The target was the TipAS antibiotic-recognition domain-containing protein from Pediococcus acidilactici.

Target sequence: MEVANQHYLALSEAQLQKADALEKELGTLLREALTQNSDATTAAIFTAHQEWLKIMVGKQYSPAYHQNLAQMYQADERFQRHYDELAGQRGAGQLLSEVILTKLR

Starting antibody Fv, with heavy (HC) and light (LC) chains each numbered sequentially: VH: EVQLQESGPGLVKPSETLSLTCTVSGFSFRRSAISWVRQPPGKGLEWLGVMLIFFLEVYNSVFKSRLTISKDNSKNQVSLKLSSVTAADTAVYYCARFNRDKRSFSYWGQGTLVTVSS VL: DIVLTQSPDSLAVSLGERATINCRASESVDDGDYNIFHWFQQKPGQPPKLLIYRTSIRASGIPDRFSGSGSRTDFTLTISSLQAEDVAVYYCHQENNGLMTFGGGTKVEIK

The predicted pose of the binder on its target:
């Protein structure tokens, strides 16, 4: 957590813009998946979230870190609401956590 | 142009909760790191905490048990709640926004005085 | 947490003379990726204003009579030729992994 704080503060505007673009893409993909899911959409959701997370936490990223984060998403309504708002539809945060946990085991 | 404005009640009774809002305008709020700093009359600057993003908060350990900082992206607002206030919490309260080029909080609001008095 | 200790608490300097303000950190402050050291100026009734960032870089619009120096635990703000408009309280400041601290302040006055 301490390393993540200093890493976030050191991000460039270009890196933040890329992170914002990935979140917008993720919102679109999650909305599509809630309506009509596919293996391609599921893979794209995972890839978009993984790339976003690599920007946000840098060298702290690992599959285990990603799994722990997805489990925390299931327990914390702030994360659920964040992704539901990005997608414009309830259930997006839960779907995201399920995709991550399924993909990583 | 980045602008910050603090707002909230100027008078709070002892033992109650101080509640303030920082409204941020300018190009980007969602990724803004917002810090709260206070200054008791005639005293120095005292950092309270920072909201980096909606789920990354860092608090001054002295205040951590009484302090909550939260962020509402839909309103471009960061909120401060300080519970169980005493006269020692009387201060001008500032919010400040992080400038990544300088790695410094260089955008400050004008501050709002909160007096804790019965 | 890193404690910043400023000296002196107050300083009276004649117009045109040099003012020197010191700040000592309780731990090494490295101006690399994670420990960032700055100076702020605060005039009465105003919010603090960034003066010097990353130890030695003047913020936009700050006159070249202001300079900063130092490393590790010892930092100095110098005003080479004090002007009337420089009457203010000066604070050192550092950030380490989102945790921030200020020095106690140095009040600069005209002698």

All structures and binding effects here were computed rather than measured, and may be mistaken.

## Round 1

HC R100N with LC N97S left predicted binding about the same, so the starting design remained the reference. In CDR-H3, Asn100 kept the arginine's hydrogen bonds to the backbone of target Tyr8, Leu9 and Leu11, and added one to Glu13. In CDR-L3, Ser97 lost the asparagine's bonds to the backbone of target Glu2 and Gln6. The two effects may have cancelled.

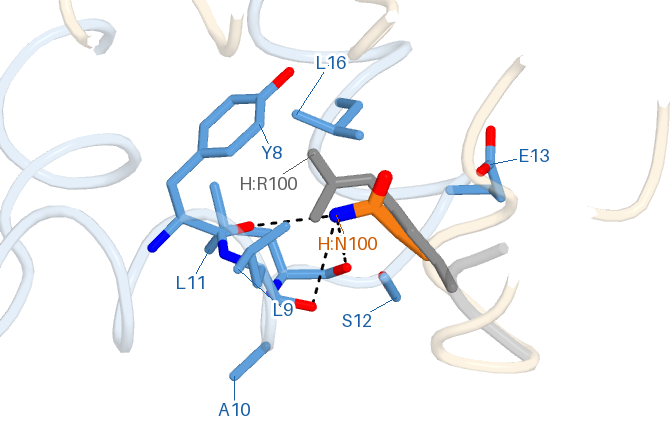
HC R100N near target Tyr8, Leu9, Leu11 and Glu13, with the old side chain gray, the new one orange and target residues blue. Dashes in these pictures mark polar contacts in a single prediction; some don't hold up in repeat predictions, and the text doesn't count them.

## Round 2

HC R30L with LC N97T gave a predicted loss. Arg30 in CDR-H1 had only grazed target Asp20 and Glu23, but leucine removed a positive charge near those acids. Threonine may also have been too short for the hydrogen bonds of LC Asn97. The variant could not be placed reliably, so its contacts were unknown.

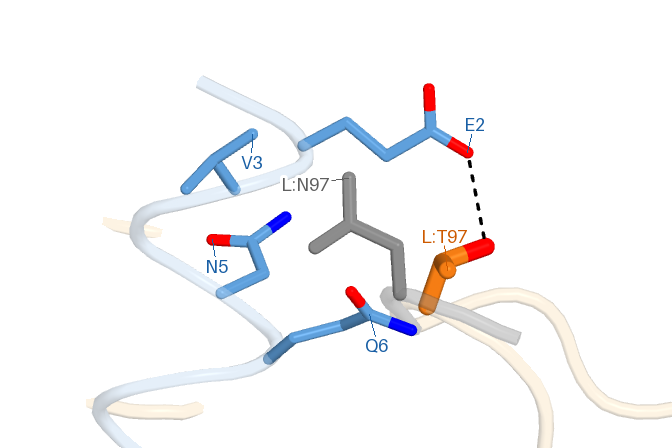
LC N97T beside target Glu2, Asn5 and Gln6.

## Round 3

The variant carrying HC L56Q and HC R100K was predicted to bind far worse. Leu56 in CDR-H2 had rested against target Met1, while HC Arg100 had bonded to three target backbone positions. Lysine kept the charge but lacked arginine's broad array of hydrogen-bond donors, a possible cause that no dependable structure was available to confirm.

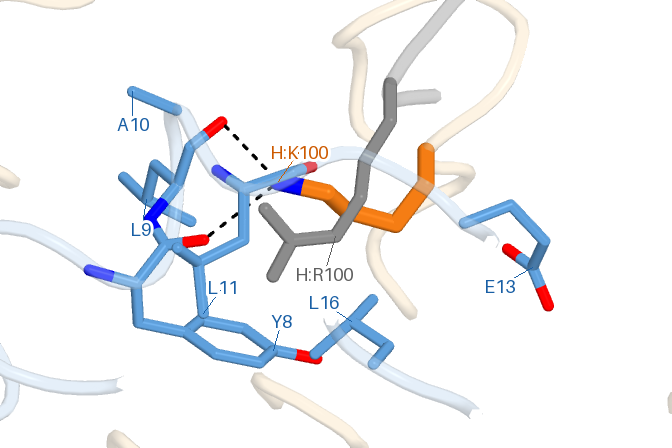
HC R100K near target Tyr8, Leu9 and Leu11.

## Round 4

HC F98V with LC G98Q was computed to be strongly unfavorable. Phe98 in CDR-H3 had packed against target Leu9, which Gly98 in CDR-L3 only brushed. The new arrangement was uncertain, but valine may have left a gap beside that leucine, and glutamine may have crowded the space over the glycine.

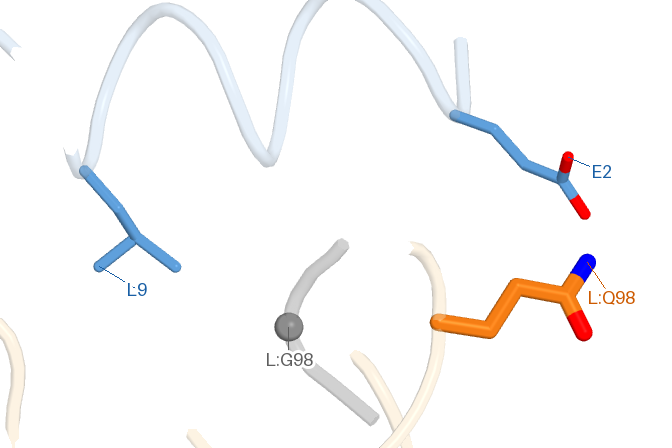
LC G98Q overlaid on the reference pose, with target Glu2 and Leu9.

## Round 5

Predicted binding was much weaker with HC L52N and LC Y34F. Leu52 in CDR-H2 had lain against target Asn5, Tyr8 and Leu9, and Tyr34 in CDR-L1 against target Gln6. Polar asparagine plausibly suited the largely hydrophobic patch poorly, although the missing tyrosine hydroxyl could also have mattered. No trustworthy pose emerged.

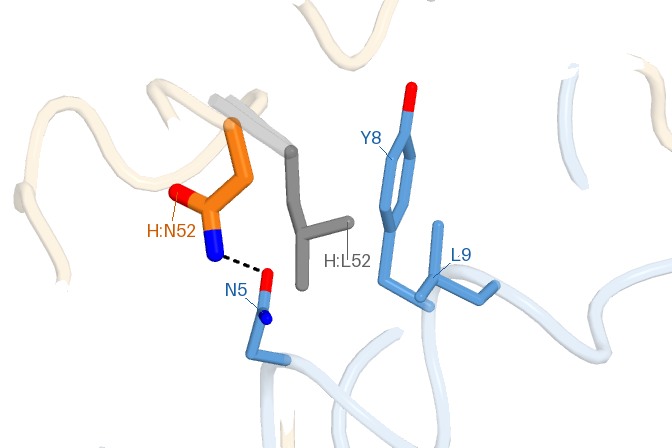
HC L52N beside target Asn5, Tyr8 and Leu9.

## Round 6

HC F54D and HC R100Y together produced a predicted loss. Phe54 in CDR-H2 had contacted the rings of target Phe79 and His82, which a small, charged aspartate would cover poorly. Tyrosine probably could not reproduce the hydrogen bonds of HC Arg100 either, though the variant's placement was unresolved.

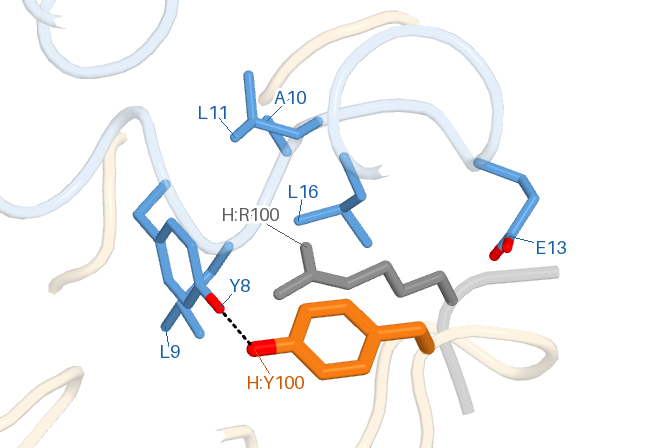
HC R100Y near target Tyr8, Leu9, Leu11 and Leu16.

## Round 7

With HC E57L and HC F98I, the antibody was predicted to bind worse. Leucine could not keep the salt bridge from CDR-H2 Glu57 to target Arg78, and isoleucine replaced the aromatic ring over target Leu9. The new contacts were uncertain, but both replacements of HC Phe98 had now accompanied losses.

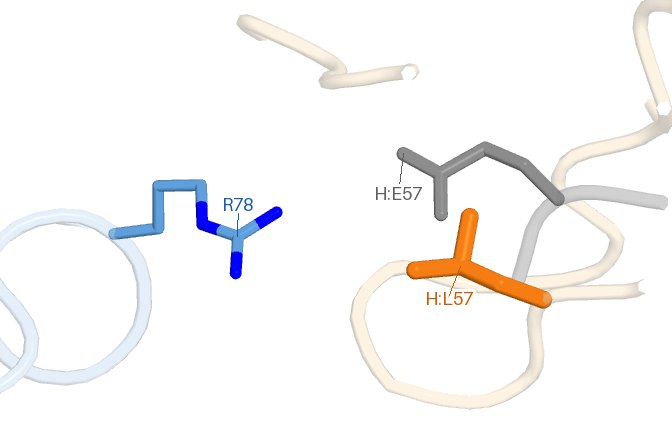
HC E57L beside target Arg78.

## Round 8

HC R31K with HC R103L was computed to be roughly neutral and was not kept. In CDR-H1, Lys31 retained contact with target Tyr8 and Leu16 but gave up salt bridges to Asp20 and Glu23. In CDR-H3, Leu103 touched target Ala10 as arginine had. Either the bridges contributed little, or small gains elsewhere offset them.

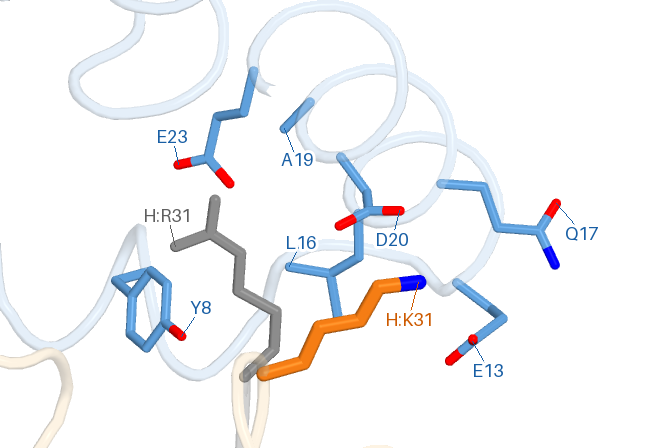
HC R31K near target Leu16, Asp20 and Glu23.

## Round 9

HC F55D with LC N97S brought a large predicted loss. Phe55 in CDR-H2 had leaned on target Phe79, and the variant had no reliable pose. Because LC N97S had been tolerated in round 1, suspicion fell on the aspartate in this setting, although the serine's cost might have been masked earlier.

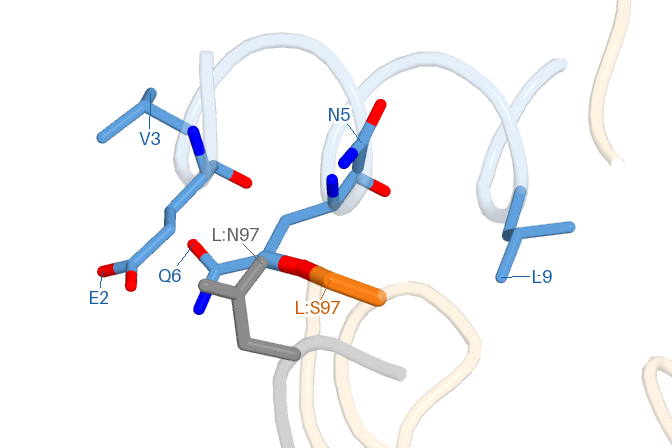
LC N97S beside target Glu2, Asn5 and Gln6.

## Round 10

Combining HC L52K and HC R100K made predicted binding far weaker. The first mutation introduced a charge where leucine had met target Tyr8 and Leu9, and the second altered the side chain that bonded to their backbone. Burying lysine is generally costly, but without a settled structure neither mutation could be singled out.

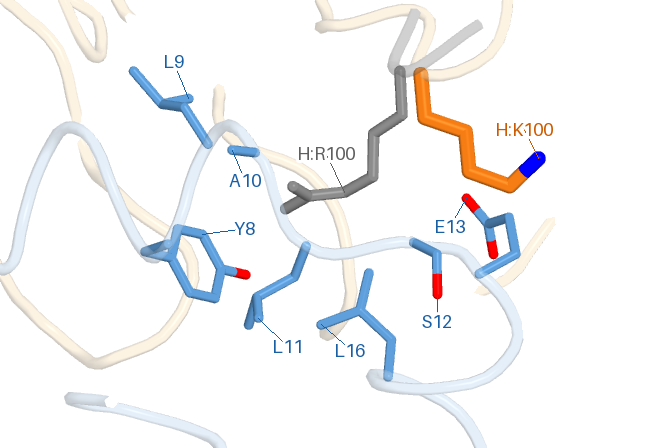
HC R100K superimposed on the reference pose, near target Tyr8, Leu9 and Leu11.

## Round 11

HC R30L with LC Y34M was computed to be unfavorable. As in round 2, leucine removed a charge near target Asp20 and Glu23, while flexible methionine replaced the ring against target Gln6. Either could have loosened the fit, but the complex was too uncertain to tell.

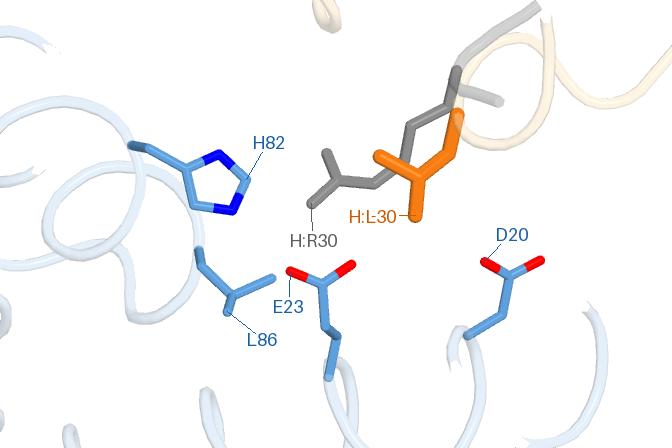
HC R30L near target Asp20, Glu23, His82 and Leu86.

## Round 12

A large predicted loss followed HC R100K with HC R103Y. HC Arg100 had held the target backbone around Leu9, and HC Arg103 had touched target Ala10. Their replacements could not be positioned with confidence. All three variants with HC Lys100 had fared far worse, suggesting that charge alone did not satisfy this site.

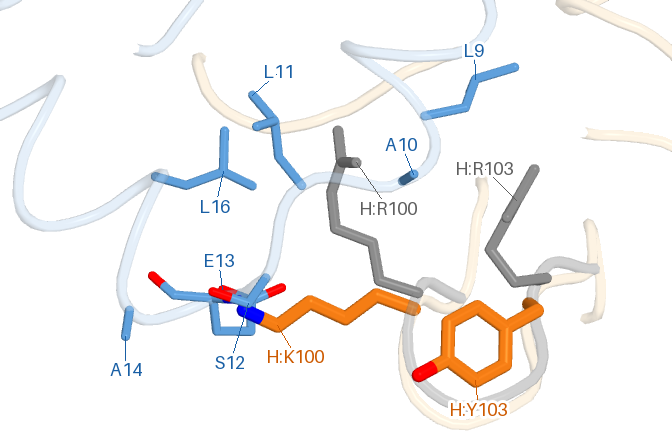
HC R100K and HC R103Y laid onto the reference pose, near target Leu9, Ala10 and Leu11.

## Round 13

HC L52I with HC I53L gave a predicted gain and became the new reference. In CDR-H2, Ile52 still packed against target Tyr8 and Leu9, though it lost a backbone hydrogen bond, and Leu53 stayed on target Tyr8.

Nearby, HC Phe55 gained contact with target Tyr8, HC Leu56 reached target Asn5, and HC Arg30 formed a salt bridge with target Asp20. Both mutations preserved size and hydrophobicity while moving a branch point, so the pair probably helped by adjusting how the loop sat.

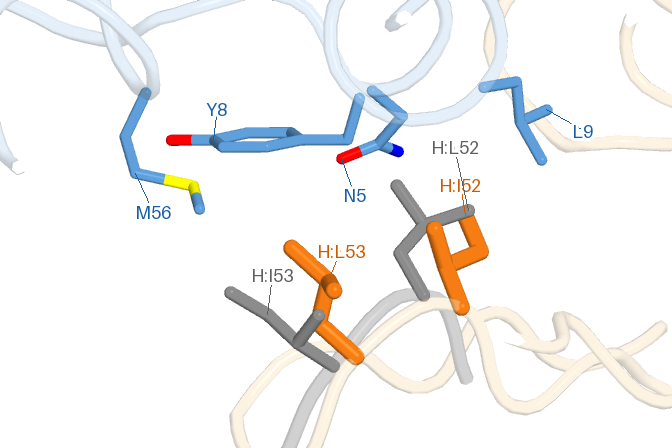
HC L52I and HC I53L beside target Asn5, Tyr8, Leu9 and Met56.

## Round 14

Adding HC S28P and HC R31Y made predicted binding stronger, and both were carried forward. In the reference, HC Arg31 had formed salt bridges with target Glu13 and Asp20. The tyrosine instead packed against target Leu16, Ala19, Asp20 and Met56, and hydrogen-bonded to Glu23 and Trp52. A ring tipped with a hydroxyl seemed well matched to this mixed hydrophobic and polar surface.

Neither serine nor proline at HC position 28 made steady contact in this round. Proline may have stiffened CDR-H1, however, so the gain could not be assigned to tyrosine alone.

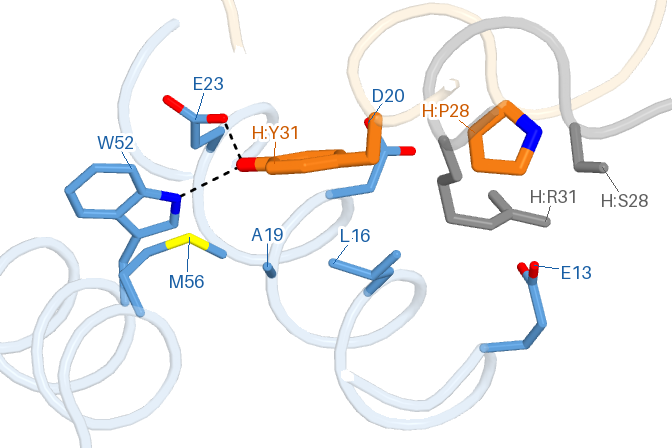
HC R31Y and HC S28P with target Leu16, Asp20, Glu23, Trp52 and Met56.

## Round 15

The variant with HC R30Y and LC Y34G was predicted to bind worse and was dropped. HC Tyr30 exchanged the salt bridge to target Asp20 for packing and a hydrogen bond with His82. LC Gly34, having no side chain, lost the contact with target Gln6. The new interactions apparently did not repay those removed.

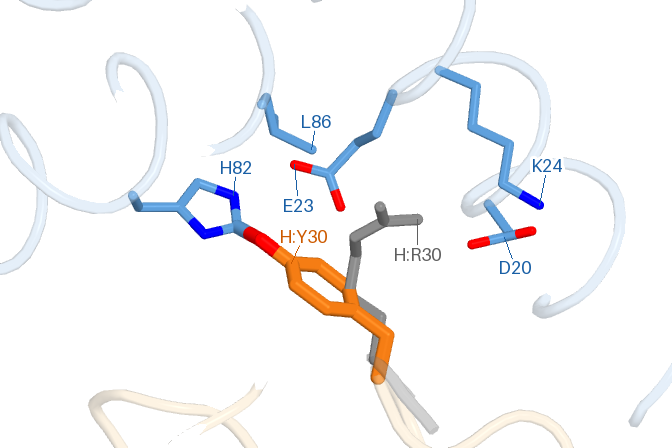
HC R30Y near target Asp20, Glu23 and His82.

## Round 16

HC A33I with HC R100N was computed to be favorable, and the pair entered the reference. In CDR-H1, Ala33 had scarcely reached target Leu9, whereas the larger isoleucine packed against it. HC Arg100 had by now bonded only to the backbone of target Tyr8. Asparagine bonded to that of Tyr8, Leu9 and Leu11, added a hydrogen bond to Glu13, and kept contact with Leu16.

HC R100N had also appeared in the neutral pair of round 1. The difference could have come from its partner mutation or from the changed loops around it.

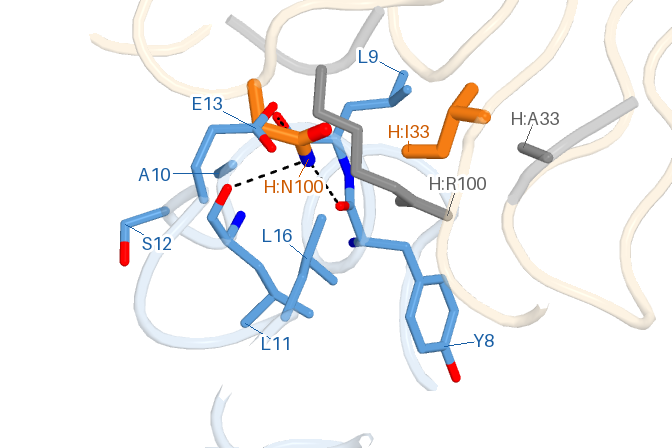
HC R100N and HC A33I near target Tyr8, Leu9, Leu11 and Glu13.

## Round 17

HC I52F with LC G98F caused a large predicted loss. HC Ile52 had contacted target Asn5, Tyr8 and Leu9, but phenylalanine kept only Leu9. LC Phe98 gained contacts with target Asn5 and Leu9, while HC Phe54 left target Met56 and HC Phe55 left target Tyr8. Two new rings around one leucine may have pushed CDR-H2 out of place.

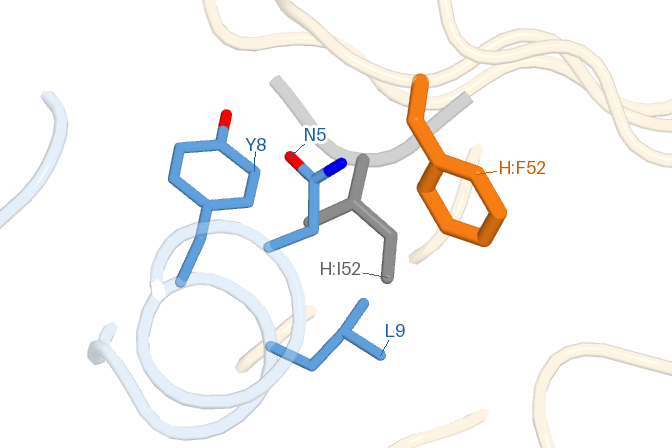
HC I52F beside target Asn5, Tyr8 and Leu9.

## Round 18

HC I52F with HC F55D left predicted binding essentially unchanged, and the reference stood. HC Phe52 touched only target Asn5, and HC Asp55 lost the packing against target Tyr8 and Met56. HC Phe54 gained contact with target Tyr8, perhaps compensating, but the contacts did not fully explain the tolerance. Each mutation had earlier accompanied a large loss, so context evidently mattered.

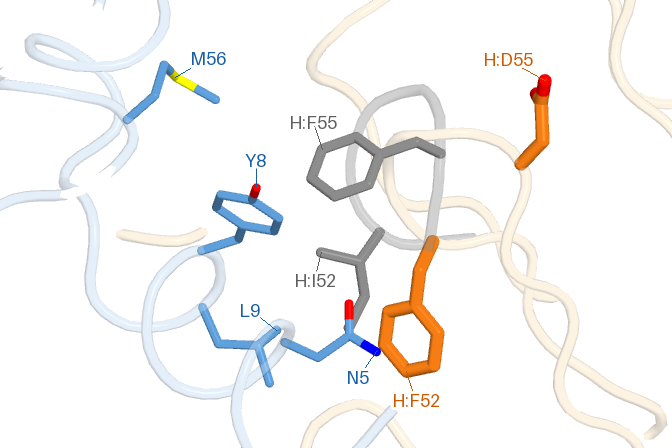
HC I52F and HC F55D with target Asn5, Tyr8, Leu9 and Met56.

## The final design

The best design came from round 16 and carried HC S28P, R31Y, A33I, L52I, I53L and R100N, with the LC unchanged. It was predicted to bind far better than the start, with a confidently modelled interface.

Final sequence: VH: EVQLQESGPGLVKPSETLSLTCTVSGFPFRYSIISWVRQPPGKGLEWLGVMILFFLEVYNSVFKSRLTISKDNSKNQVSLKLSSVTAADTAVYYCARFNNDKRSFSYWGQGTLVTVSS VL: DIVLTQSPDSLAVSLGERATINCRASESVDDGDYNIFHWFQQKPGQPPKLLIYRTSIRASGIPDRFSGSGSRTDFTLTISSLQAEDVAVYYCHQENNGLMTFGGGTKVEIK

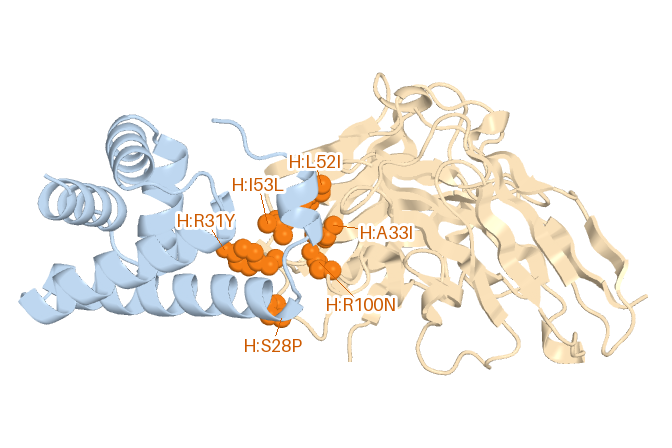
The final complex, with the target pale blue, the binder pale orange and the mutated side chains as orange spheres.

## What the target wanted

The predictions favored hydrophobic cover over target Tyr8 and Leu9, supplied by branched side chains at HC 33, 52 and 53 and a ring at HC 98. They also favored hydrogen bonds to the adjacent target backbone, with compact asparagine at HC 100, and tyrosine at HC 31 to pack against target Leu16 and Met56 while bonding to Glu23 and Trp52. Around these, the best design retained HC Arg30 near the target's acids, and LC Tyr34 and Asn97 at target Gln6.

The predictions disfavored pairs containing lysine or tyrosine at HC 100, polar or charged residues at HC 52, smaller side chains at HC 98, bulk at LC 98, or replacements of HC Arg30 or LC Tyr34. Since every round changed two residues, these preferences for individual positions remained inferences.